# Shaping a minibinder against a cyanobacterial acetyltransferase

How does a small helical protein grip a surface that is partly oily and partly charged? This site on ribosomal protein S18-alanine N-acetyltransferase from Cyanophyceae consists of strands and loops, where tryptophans, valines and isoleucines lie among acidic side chains and arginines. Covering the nonpolar groups releases water, but burying a nearby charge without a partner carries a cost.

Target sequence: MSAETEPQTPELPQAQLLGPDQLEACLALDQASLAGLWTQEQWQQELSQSDRLCMGLLVDQHLIAVACGWLVVDELQISAVAVAPDQRRQGHGRHVLIALLQEAGRRGAASATLEVSPANTAATTLYERCGFSTQGIRRGYYRNGDDALIQWARLQDTEAVRIAAHS

Starting binder, 87 residues: MSEELEKLFFEAKIPIRFMVDDPALQREEAKEVLEKAKAALKKAEPRDREAYEKLLALLQIVIDNPGNPEILFEVYKKYREVYRDNR

Co-folded model of the target and the binder:
Amino acid sequence: MSAETEPQTPELPQAQLLGPDQLEACLALDQASLAGLWTQEQWQQELSQSDRLCMGLLVDQHLIAVACGWLVVDELQISAVAVAPDQRRQGHGRHVLIALLQEAGRRGAASATLEVSPANTAATTLYERCGFSTQGIRRGYYRNGDDALIQWARLQDTEAVRIAAHS
Amino acid sequence: MSEELEKLFFEAKIPIRFMVDDPALQREEAKEVLEKAKAALKKAEPRDREAYEKLLALLQIVIDNPGNPEILFEVYKKYREVYRDNR
């Protein structure tokens, strides 16, 4: 083994659990990608509570993707997944979602659930490829009266576990 | 748990929620799943009967307290505990 040899390939960014020091970055990403999903106070709550998990992907200290959920007993309720508009279609949403599922699994989650518009084909495609399936419909869920799909996955059947098993 | 009980737990996800904007709809959804669970209990395997009875009790609390976020959050937690303990 050579002590002087280092990988030539740059290290890939690692998803990390976000805390209150990332509040401004989350607000900016929310405005850019989610049209202001949460207020500043709501983001402060999401970033401060131990049962709320926000995983972020940072490149050169710039937050480019986030996935958030609330772990209740054994089920992760995913509440937000966002990727910076100029960073889309590079697998970052999948990366940060897998990291969220893995962190929730370490904390005892057995399943994950979310609501998504059937019209949001980018999100539904992402979730289905990660192992989610539609298990129900919440009628009139959105302000415009549209229904939401309830999507669900058993964690052991998601890519988060399959990828870990291959490593 | 049996496939029949697991199916009912997934159906119960619809009425067992705590962020509710239509309490009357939630009540009707809970009544529908309650009746299905009652019918299934009549044919239930012995190992599943306690879980059925717990699910019925939780659905009745939803029927009696639709749209009450504090009560319904506790119902949701217990529902997850029953599922976890019987999967």

All structures and outcomes here are computed, so read every effect on binding as a prediction rather than a measurement. Each mutant is made from, and compared with, the current lead, which is at first the starting binder.

## F10S

Phe10, in the binder's first helix, rests against the target's Trp152. What happens when it becomes a small, polar serine?

Result: Predicted affinity decreases sharply, and the change is dropped. The model cannot place the mutant with confidence. Serine probably leaves uncovered the tryptophan surface that the phenyl ring shielded.

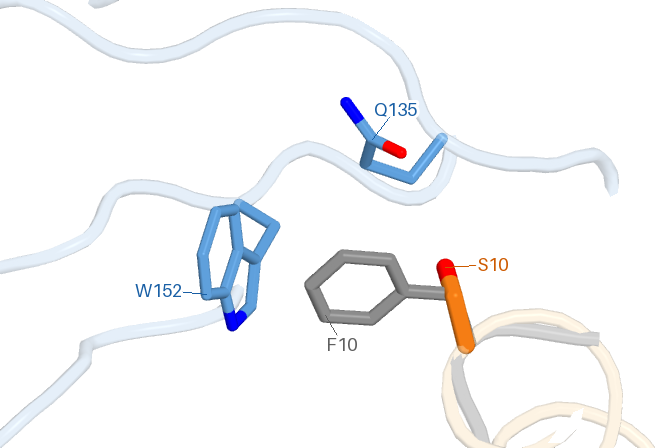
F10S overlaid on the earlier pose near the target's Gln135 and Trp152, with the old side chain gray, the new one orange and target residues blue. Dashes in these pictures mark polar contacts in a single prediction; the text follows the consensus of the predictions, so the two can differ.

## F10L+K13E+D21Q+E29M

Binder Phe10 meets the target's Trp152, and binder Lys13 forms a salt bridge with the target's Glu75. The binder's Asp21 and Glu29 make no lasting contact. How do these four changes fare together?

Result: The mutant is far inferior by the score and is discarded. No reliable pose emerges. Losing an aromatic ring and setting an acid opposite an acid are both plausible causes, but cannot be separated here.

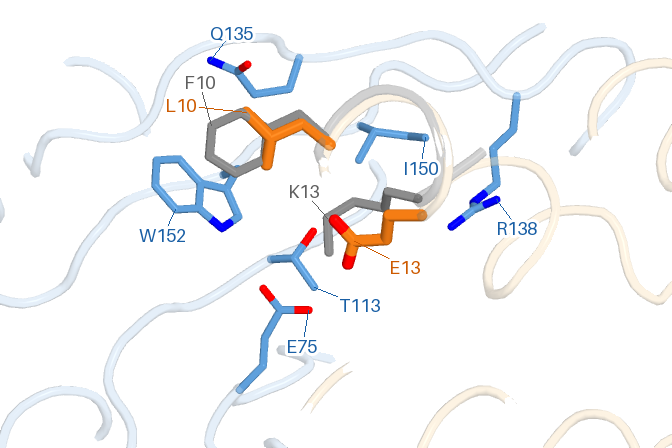
K13E and F10L overlaid on the earlier pose, with target residues including Glu75, Arg138 and Trp152.

## R17Q

Arg17, in a binder loop, lies near the target's Arg138, positive beside positive. What does a neutral glutamine do here?

Result: Predicted affinity decreases, so arginine stays. Gln17 only grazes the target's Glu75, Gln77 and Thr113, while binder Lys13 gains contact with the target's Trp152. These contacts do not explain the loss, but they show that removing an apparent repulsion need not help.

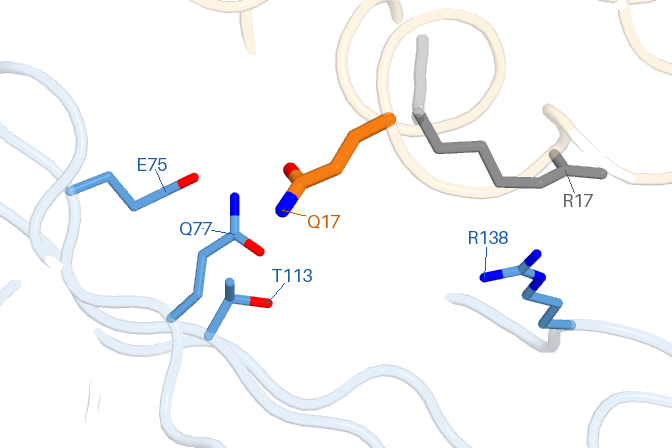
R17Q with the target's Glu75, Gln77, Thr113 and Arg138.

## E29K+R87K

Binder Glu29, in the second helix, has no regular partner, while the terminal Arg87 pairs with the target's Asp74. Can lysine serve at both positions?

Result: This pair is inferior by the score and is left behind. Its placement is uncertain. Lysine keeps the charge at 87 but offers fewer hydrogen bonds than arginine, and the charge reversal at 29 could equally be responsible.

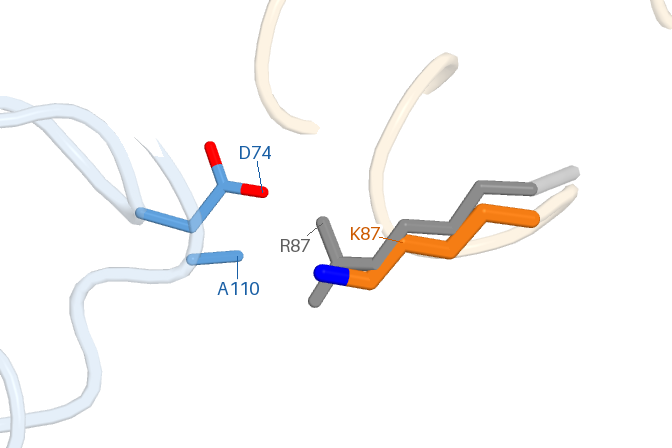
R87K with the target's Asp74 and Ala110.

## R80Y

Arg80, in the binder's fourth helix, lies against the target's Val73 and Glu75 and forms salt bridges with Asp74 and Glu75. How does tyrosine compare?

Result: Predicted affinity decreases steeply, and tyrosine is rejected. The model finds no dependable arrangement. A broad, rigid ring may fit poorly where a flexible chain lay, while also giving up the salt bridges.

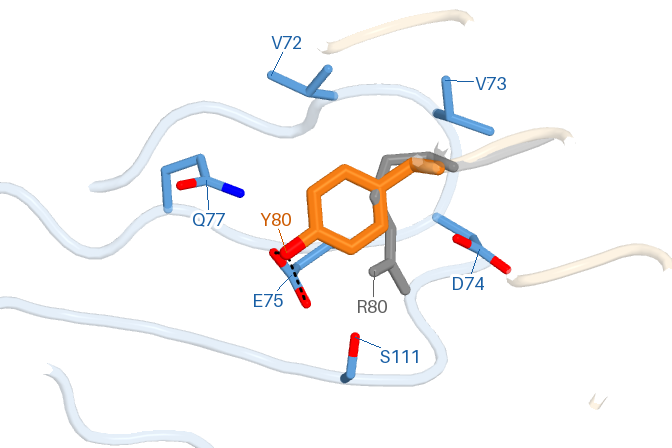
R80Y with target residues including Val72, Val73, Asp74 and Glu75.

## K77Y

Binder Lys77, also in the fourth helix, only brushes the target's Val72 and Val73. What follows from putting a ring beside these valines?

Result: By the score, the mutant is far inferior, so lysine remains. No trustworthy pose is found. The light original contact does little to explain this, though tyrosine may be too bulky for the space.

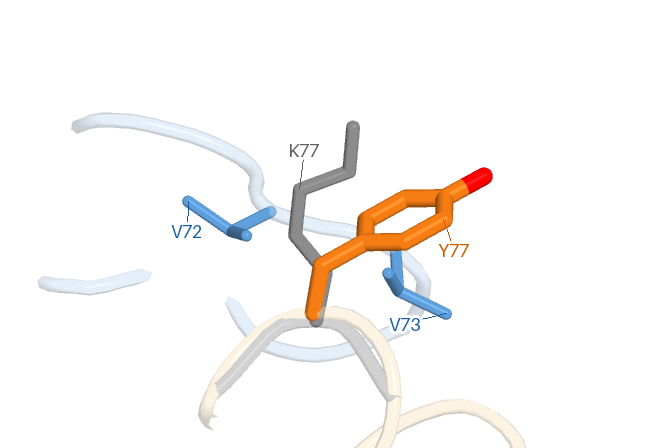
K77Y overlaid on the earlier pose beside the target's Val72 and Val73.

## K13E+R17I+Y76Q+E81A

Binder Lys13 pairs with the target's Glu75, Arg17 sits near its Arg138, and Glu81 touches its Val73. Binder Tyr76 leans on the target's Val72 and Gln77 and hydrogen-bonds to Glu75 and Gln77. What if all four are replaced?

Result: There is a large decrease in predicted affinity, and none of the changes is kept. The binder has no well-defined position. Two partners of the target's Glu75 are altered at once, which may matter, although no single change can be blamed.

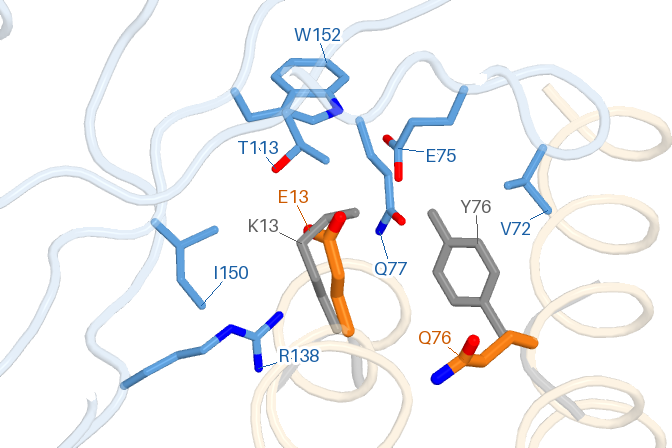
K13E and Y76Q overlaid on the earlier pose, with target residues including Val72, Glu75 and Gln77.

## Y76N

Binder Tyr76 offers ring surface and hydrogen bonding to the target's Val72, Glu75 and Gln77. Can asparagine, also a hydrogen-bond former, take its place?

Result: Asparagine is far inferior by the score, and tyrosine stays. The docking becomes uncertain. The shorter side chain probably cannot reach the same polar partners or cover the valine.

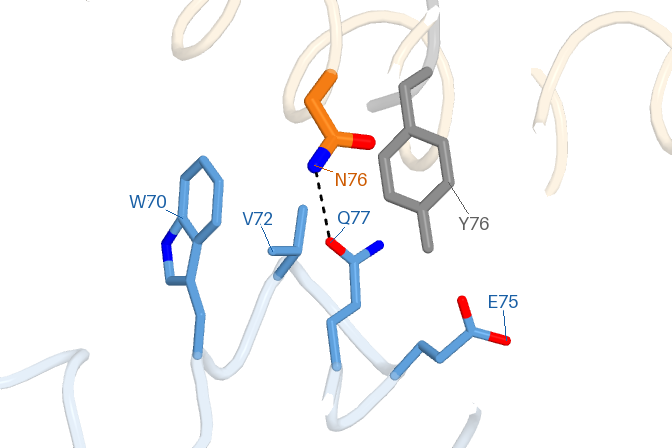
Y76N with the target's Trp70, Val72, Glu75 and Gln77.

## F18L+R80L

Phe18, in a binder loop, grazes the target's Gln77. Binder Arg80 touches the target's Val73 and bridges to Asp74 and Glu75. What do two leucines bring?

Result: Predicted affinity increases, and this mutant becomes the current lead. Leu18 makes no consistent contact, while Leu80 nestles against the target's Val72, Val73 and Glu75. Leucine may suit the valines well enough to offset the lost salt bridges, with less bulk than tyrosine. The change at 18 could also contribute.

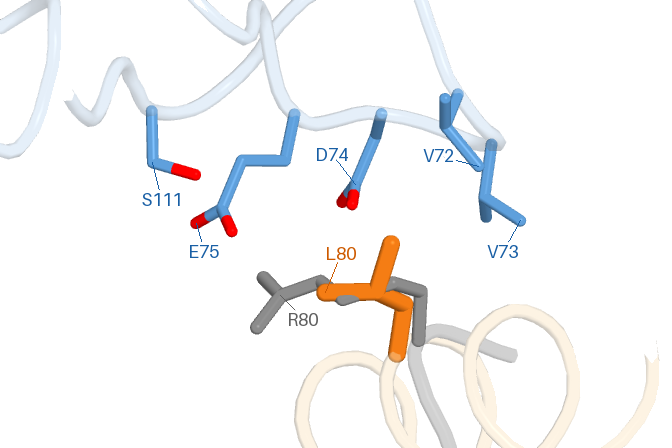
R80L with target residues including Val72, Val73, Asp74 and Glu75.

## E81L

Binder Glu81 lies against the target's Val73. How does a nonpolar leucine fare beside this nonpolar neighbor?

Result: The mutant is inferior by the score and is not retained. Leu81 still touches the valine, and binder Arg17 gains a hydrogen bond to the target's Thr113. Neither observation accounts for the decline.

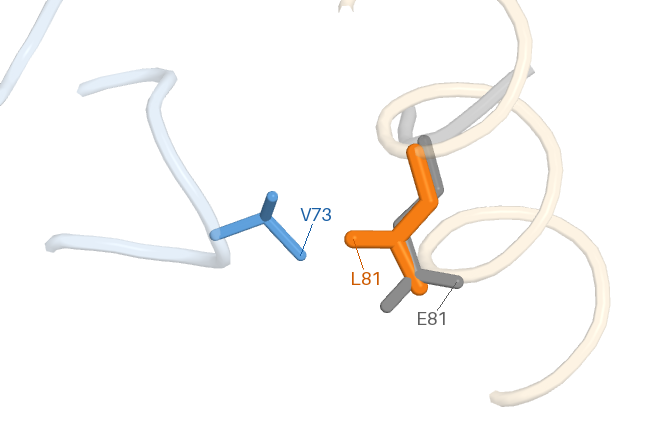
E81L beside the target's Val73.

## K13Y

Binder Lys13 makes its salt bridge with the target's Glu75. Can tyrosine stand in?

Result: Predicted affinity decreases, and lysine is kept. Tyr13 touches Glu75 and hydrogen-bonds to it. Binder Arg17 gains a salt bridge to the target's Glu115, while binder Phe10 loses contact with the target's Gln135. A neutral hydrogen bond seems an incomplete substitute for the charge pair.

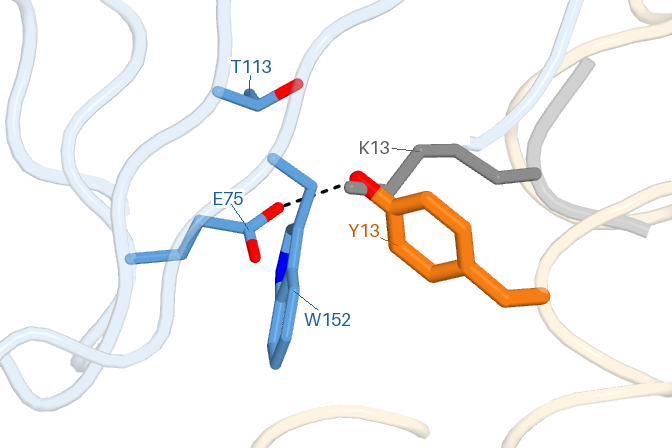
K13Y with the target's Glu75, Thr113 and Trp152.

## F73L

Phe73, in the binder's fourth helix, rests on the target's Trp70 and Val72. What happens with the smaller leucine?

Result: Leucine is superior by the score, giving a new current lead. Leu73 keeps the tryptophan contact and gives up the valine, while binder Ile14 gains a backbone hydrogen bond to the target's Arg138. The smaller side chain may let the binder settle differently against the strands.

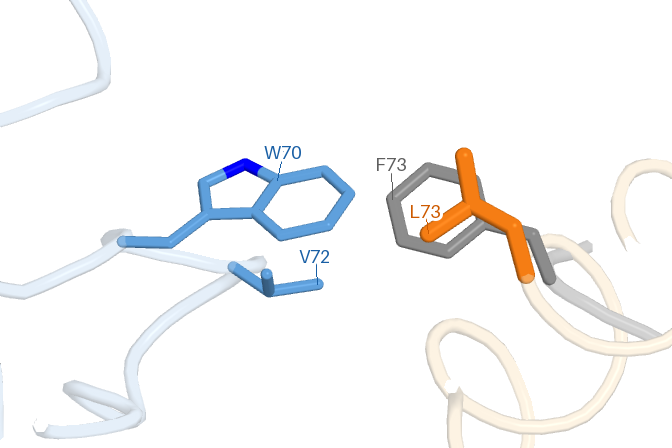
F73L with the target's Trp70 and Val72.

## M19E+E45S+L59I+E81I

Binder Met19 skims the target's Tyr141, and binder Glu81 touches the target's Val73. The binder's Glu45, in a loop, and Leu59, in the third helix, have no persistent target contacts. What is the combined effect?

Result: Predicted affinity increases, and all four changes enter the current lead. Ile81 keeps the valine contact, the other three new residues have no stable target partner, and binder Glu32 gains a salt bridge with the target's Arg139. Since leucine at 81 fared worse, added hydrophobicity alone is an unlikely explanation. Isoleucine's shape or the other changes may be responsible.

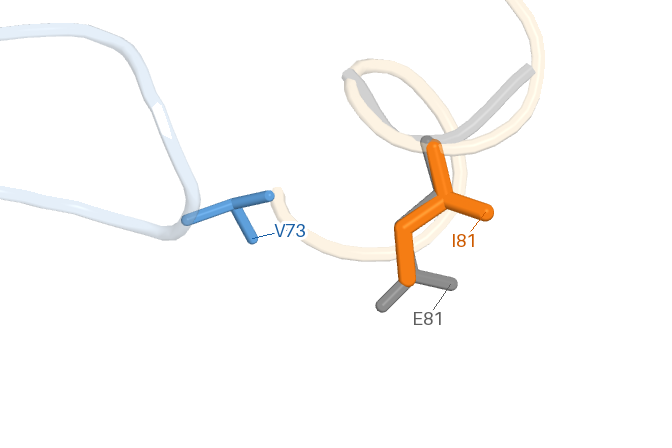
E81I beside the target's Val73.

## L18T+E32M+Y76F+R87E

In the current lead, Leu18 touches the target's Trp70, Glu32 pairs with its Arg139, and Arg87 with its Asp74. Binder Tyr76 meets the target's Val72 and hydrogen-bonds to Glu75. How does the interface respond when all four change?

Result: The mutant proves far inferior by the score and is set aside. The binder shifts position, and none of the four new residues holds a target contact. Removing two salt bridges, a hydroxyl and some nonpolar surface probably costs too many anchors at once.

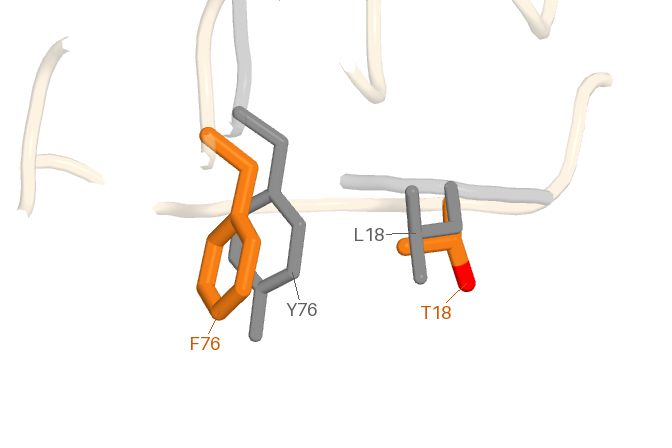
Y76F and L18T, with the old binder overlaid on the new pose and no target residue near enough to draw.

## K13E

Besides pairing with the target's Glu75, binder Lys13 now lies along its Thr113 and Ile150 and makes a backbone hydrogen bond to its Arg138. What does charge reversal do on its own?

Result: Predicted affinity decreases, so the current lead stands. Glu13 keeps the backbone bond but loses the side-chain packing and puts negative charge near Glu75. Binder Tyr76 gains packing and a hydrogen bond with the target's Gln77, apparently too little to offset an attraction turned to repulsion.

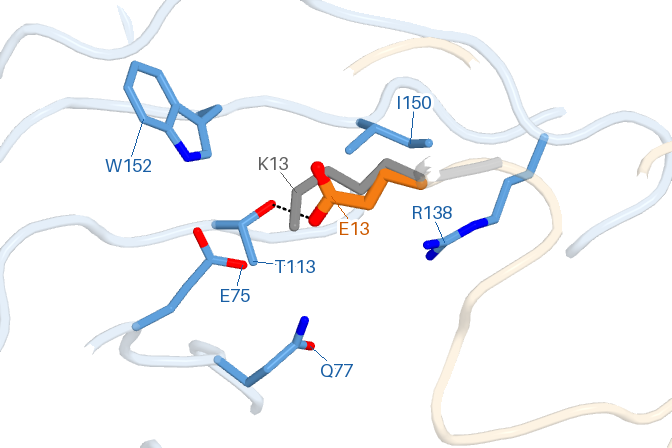
K13E with target residues including Glu75, Thr113, Arg138 and Ile150.

## K13W+R17Q

Binder Lys13 engages the target's Glu75, Thr113, Ile150 and Arg138, while binder Arg17 lies against Arg138 despite their like charges. How do tryptophan and glutamine compare?

Result: The pair is inferior by the score and is not adopted. Trp13 hydrogen-bonds to the target's Glu75, keeps the backbone bond and touches Thr113, Arg138 and Ile150, and Gln17 still meets Arg138. Binder Ile16 adds a backbone bond to Arg138, and binder Glu29 packs and pairs with the target's Arg139. These new contacts may not repay the lost lysine salt bridge, though R17Q also fared worse alone.

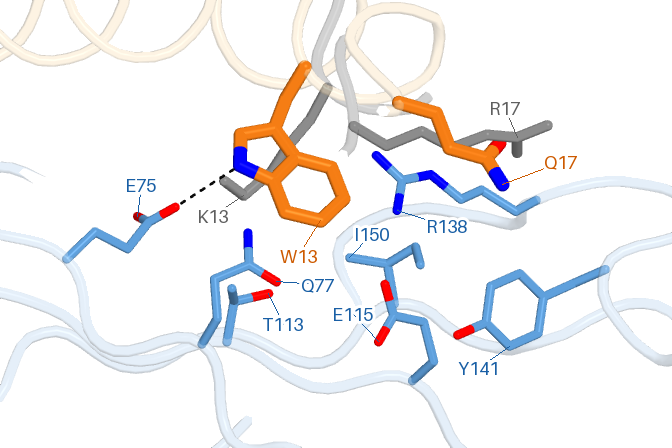
K13W and R17Q with target residues including Glu75, Thr113, Arg138 and Ile150.

## K13L+E28K+L80R+Y83I

Binder Lys13 pairs with the target's Glu75, and binder Leu80 covers the target's Val72, Val73 and Glu75. Binder Tyr83 grazes the target's Trp152 and Arg154, while Glu28 has no regular partner. Where do these four changes lead?

Result: Predicted affinity decreases greatly, and the current lead is unchanged. Leu13 hardly reaches Glu75, and Lys28 and Ile83 make no lasting contact. Arg80 regains its salt bridges and hydrogen-bonds to the target's Ser111, but leaves Val72. Binder Arg17 moves from the target's Arg138 to Thr113, binder Glu29 pairs with Arg138, and binder Glu32 loses the target's Arg139. Losing Lys13 is a plausible cause, though it is not isolated.

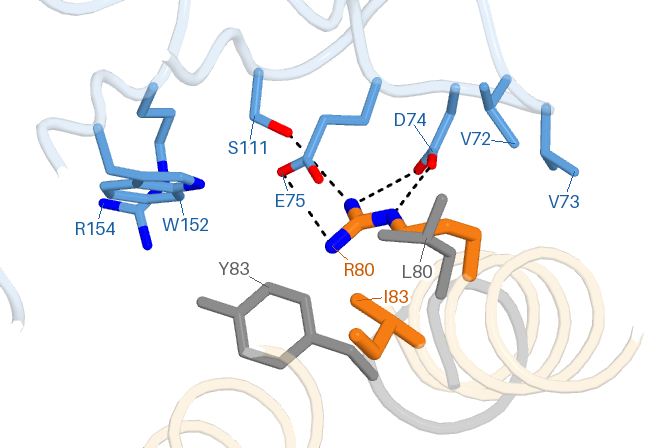
L80R and Y83I with target residues including Val73, Asp74, Glu75, Trp152 and Arg154.

## What this target wants from a binder

The best design carries F18L+M19E+E45S+L59I+F73L+R80L+E81I. It is far superior to the start by the score, and its interface is modeled with confidence.

Final sequence: MSEELEKLFFEAKIPIRLEVDDPALQREEAKEVLEKAKAALKKASPRDREAYEKLLALIQIVIDNPGNPEILLEVYKKYLIVYRDNR

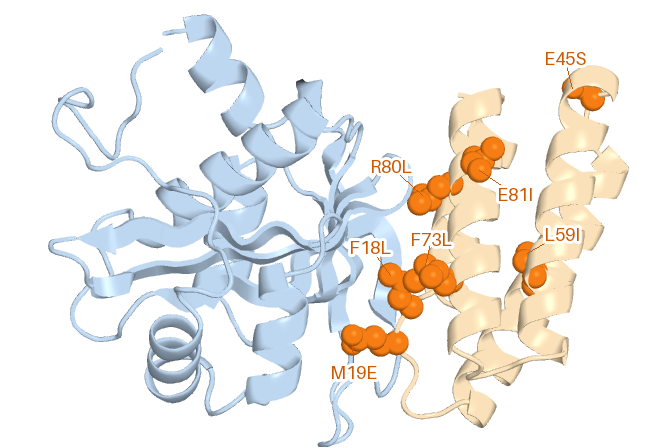
The final complex, with the target pale blue, the binder pale orange and side chains that differ from the start shown as orange spheres.

The predictions favor two aromatic anchors on the binder: Phe10 against the target's Trp152 and Gln135, and Tyr76 against its Val72, with a hydrogen bond to Glu75. They also favor lysine at 13, which pairs with the target's Glu75 while lying along Thr113 and Ile150. Every mutant that replaces it fares worse.

Around the target's Trp70, Val72 and Val73, the predictions favor medium-sized aliphatic side chains: binder Leu18, Leu73, Leu80 and Ile81. Only Leu73 is shown to help on its own. Binder Arg17 is worth keeping despite the nearby target Arg138, which also hydrogen-bonds to the binder backbone at 13 and 14. Salt bridges from binder Glu32 to the target's Arg139 and from binder Arg87 to its Asp74 complete the interface, though neither is tested alone.

The predictions argue against small polar residues at binder positions 10 and 76, an acid at 13, tyrosine at 77 or 80, and leucine at 81. They also caution against judging a change by its new contacts, since several mutants gain contacts while their predicted affinity decreases.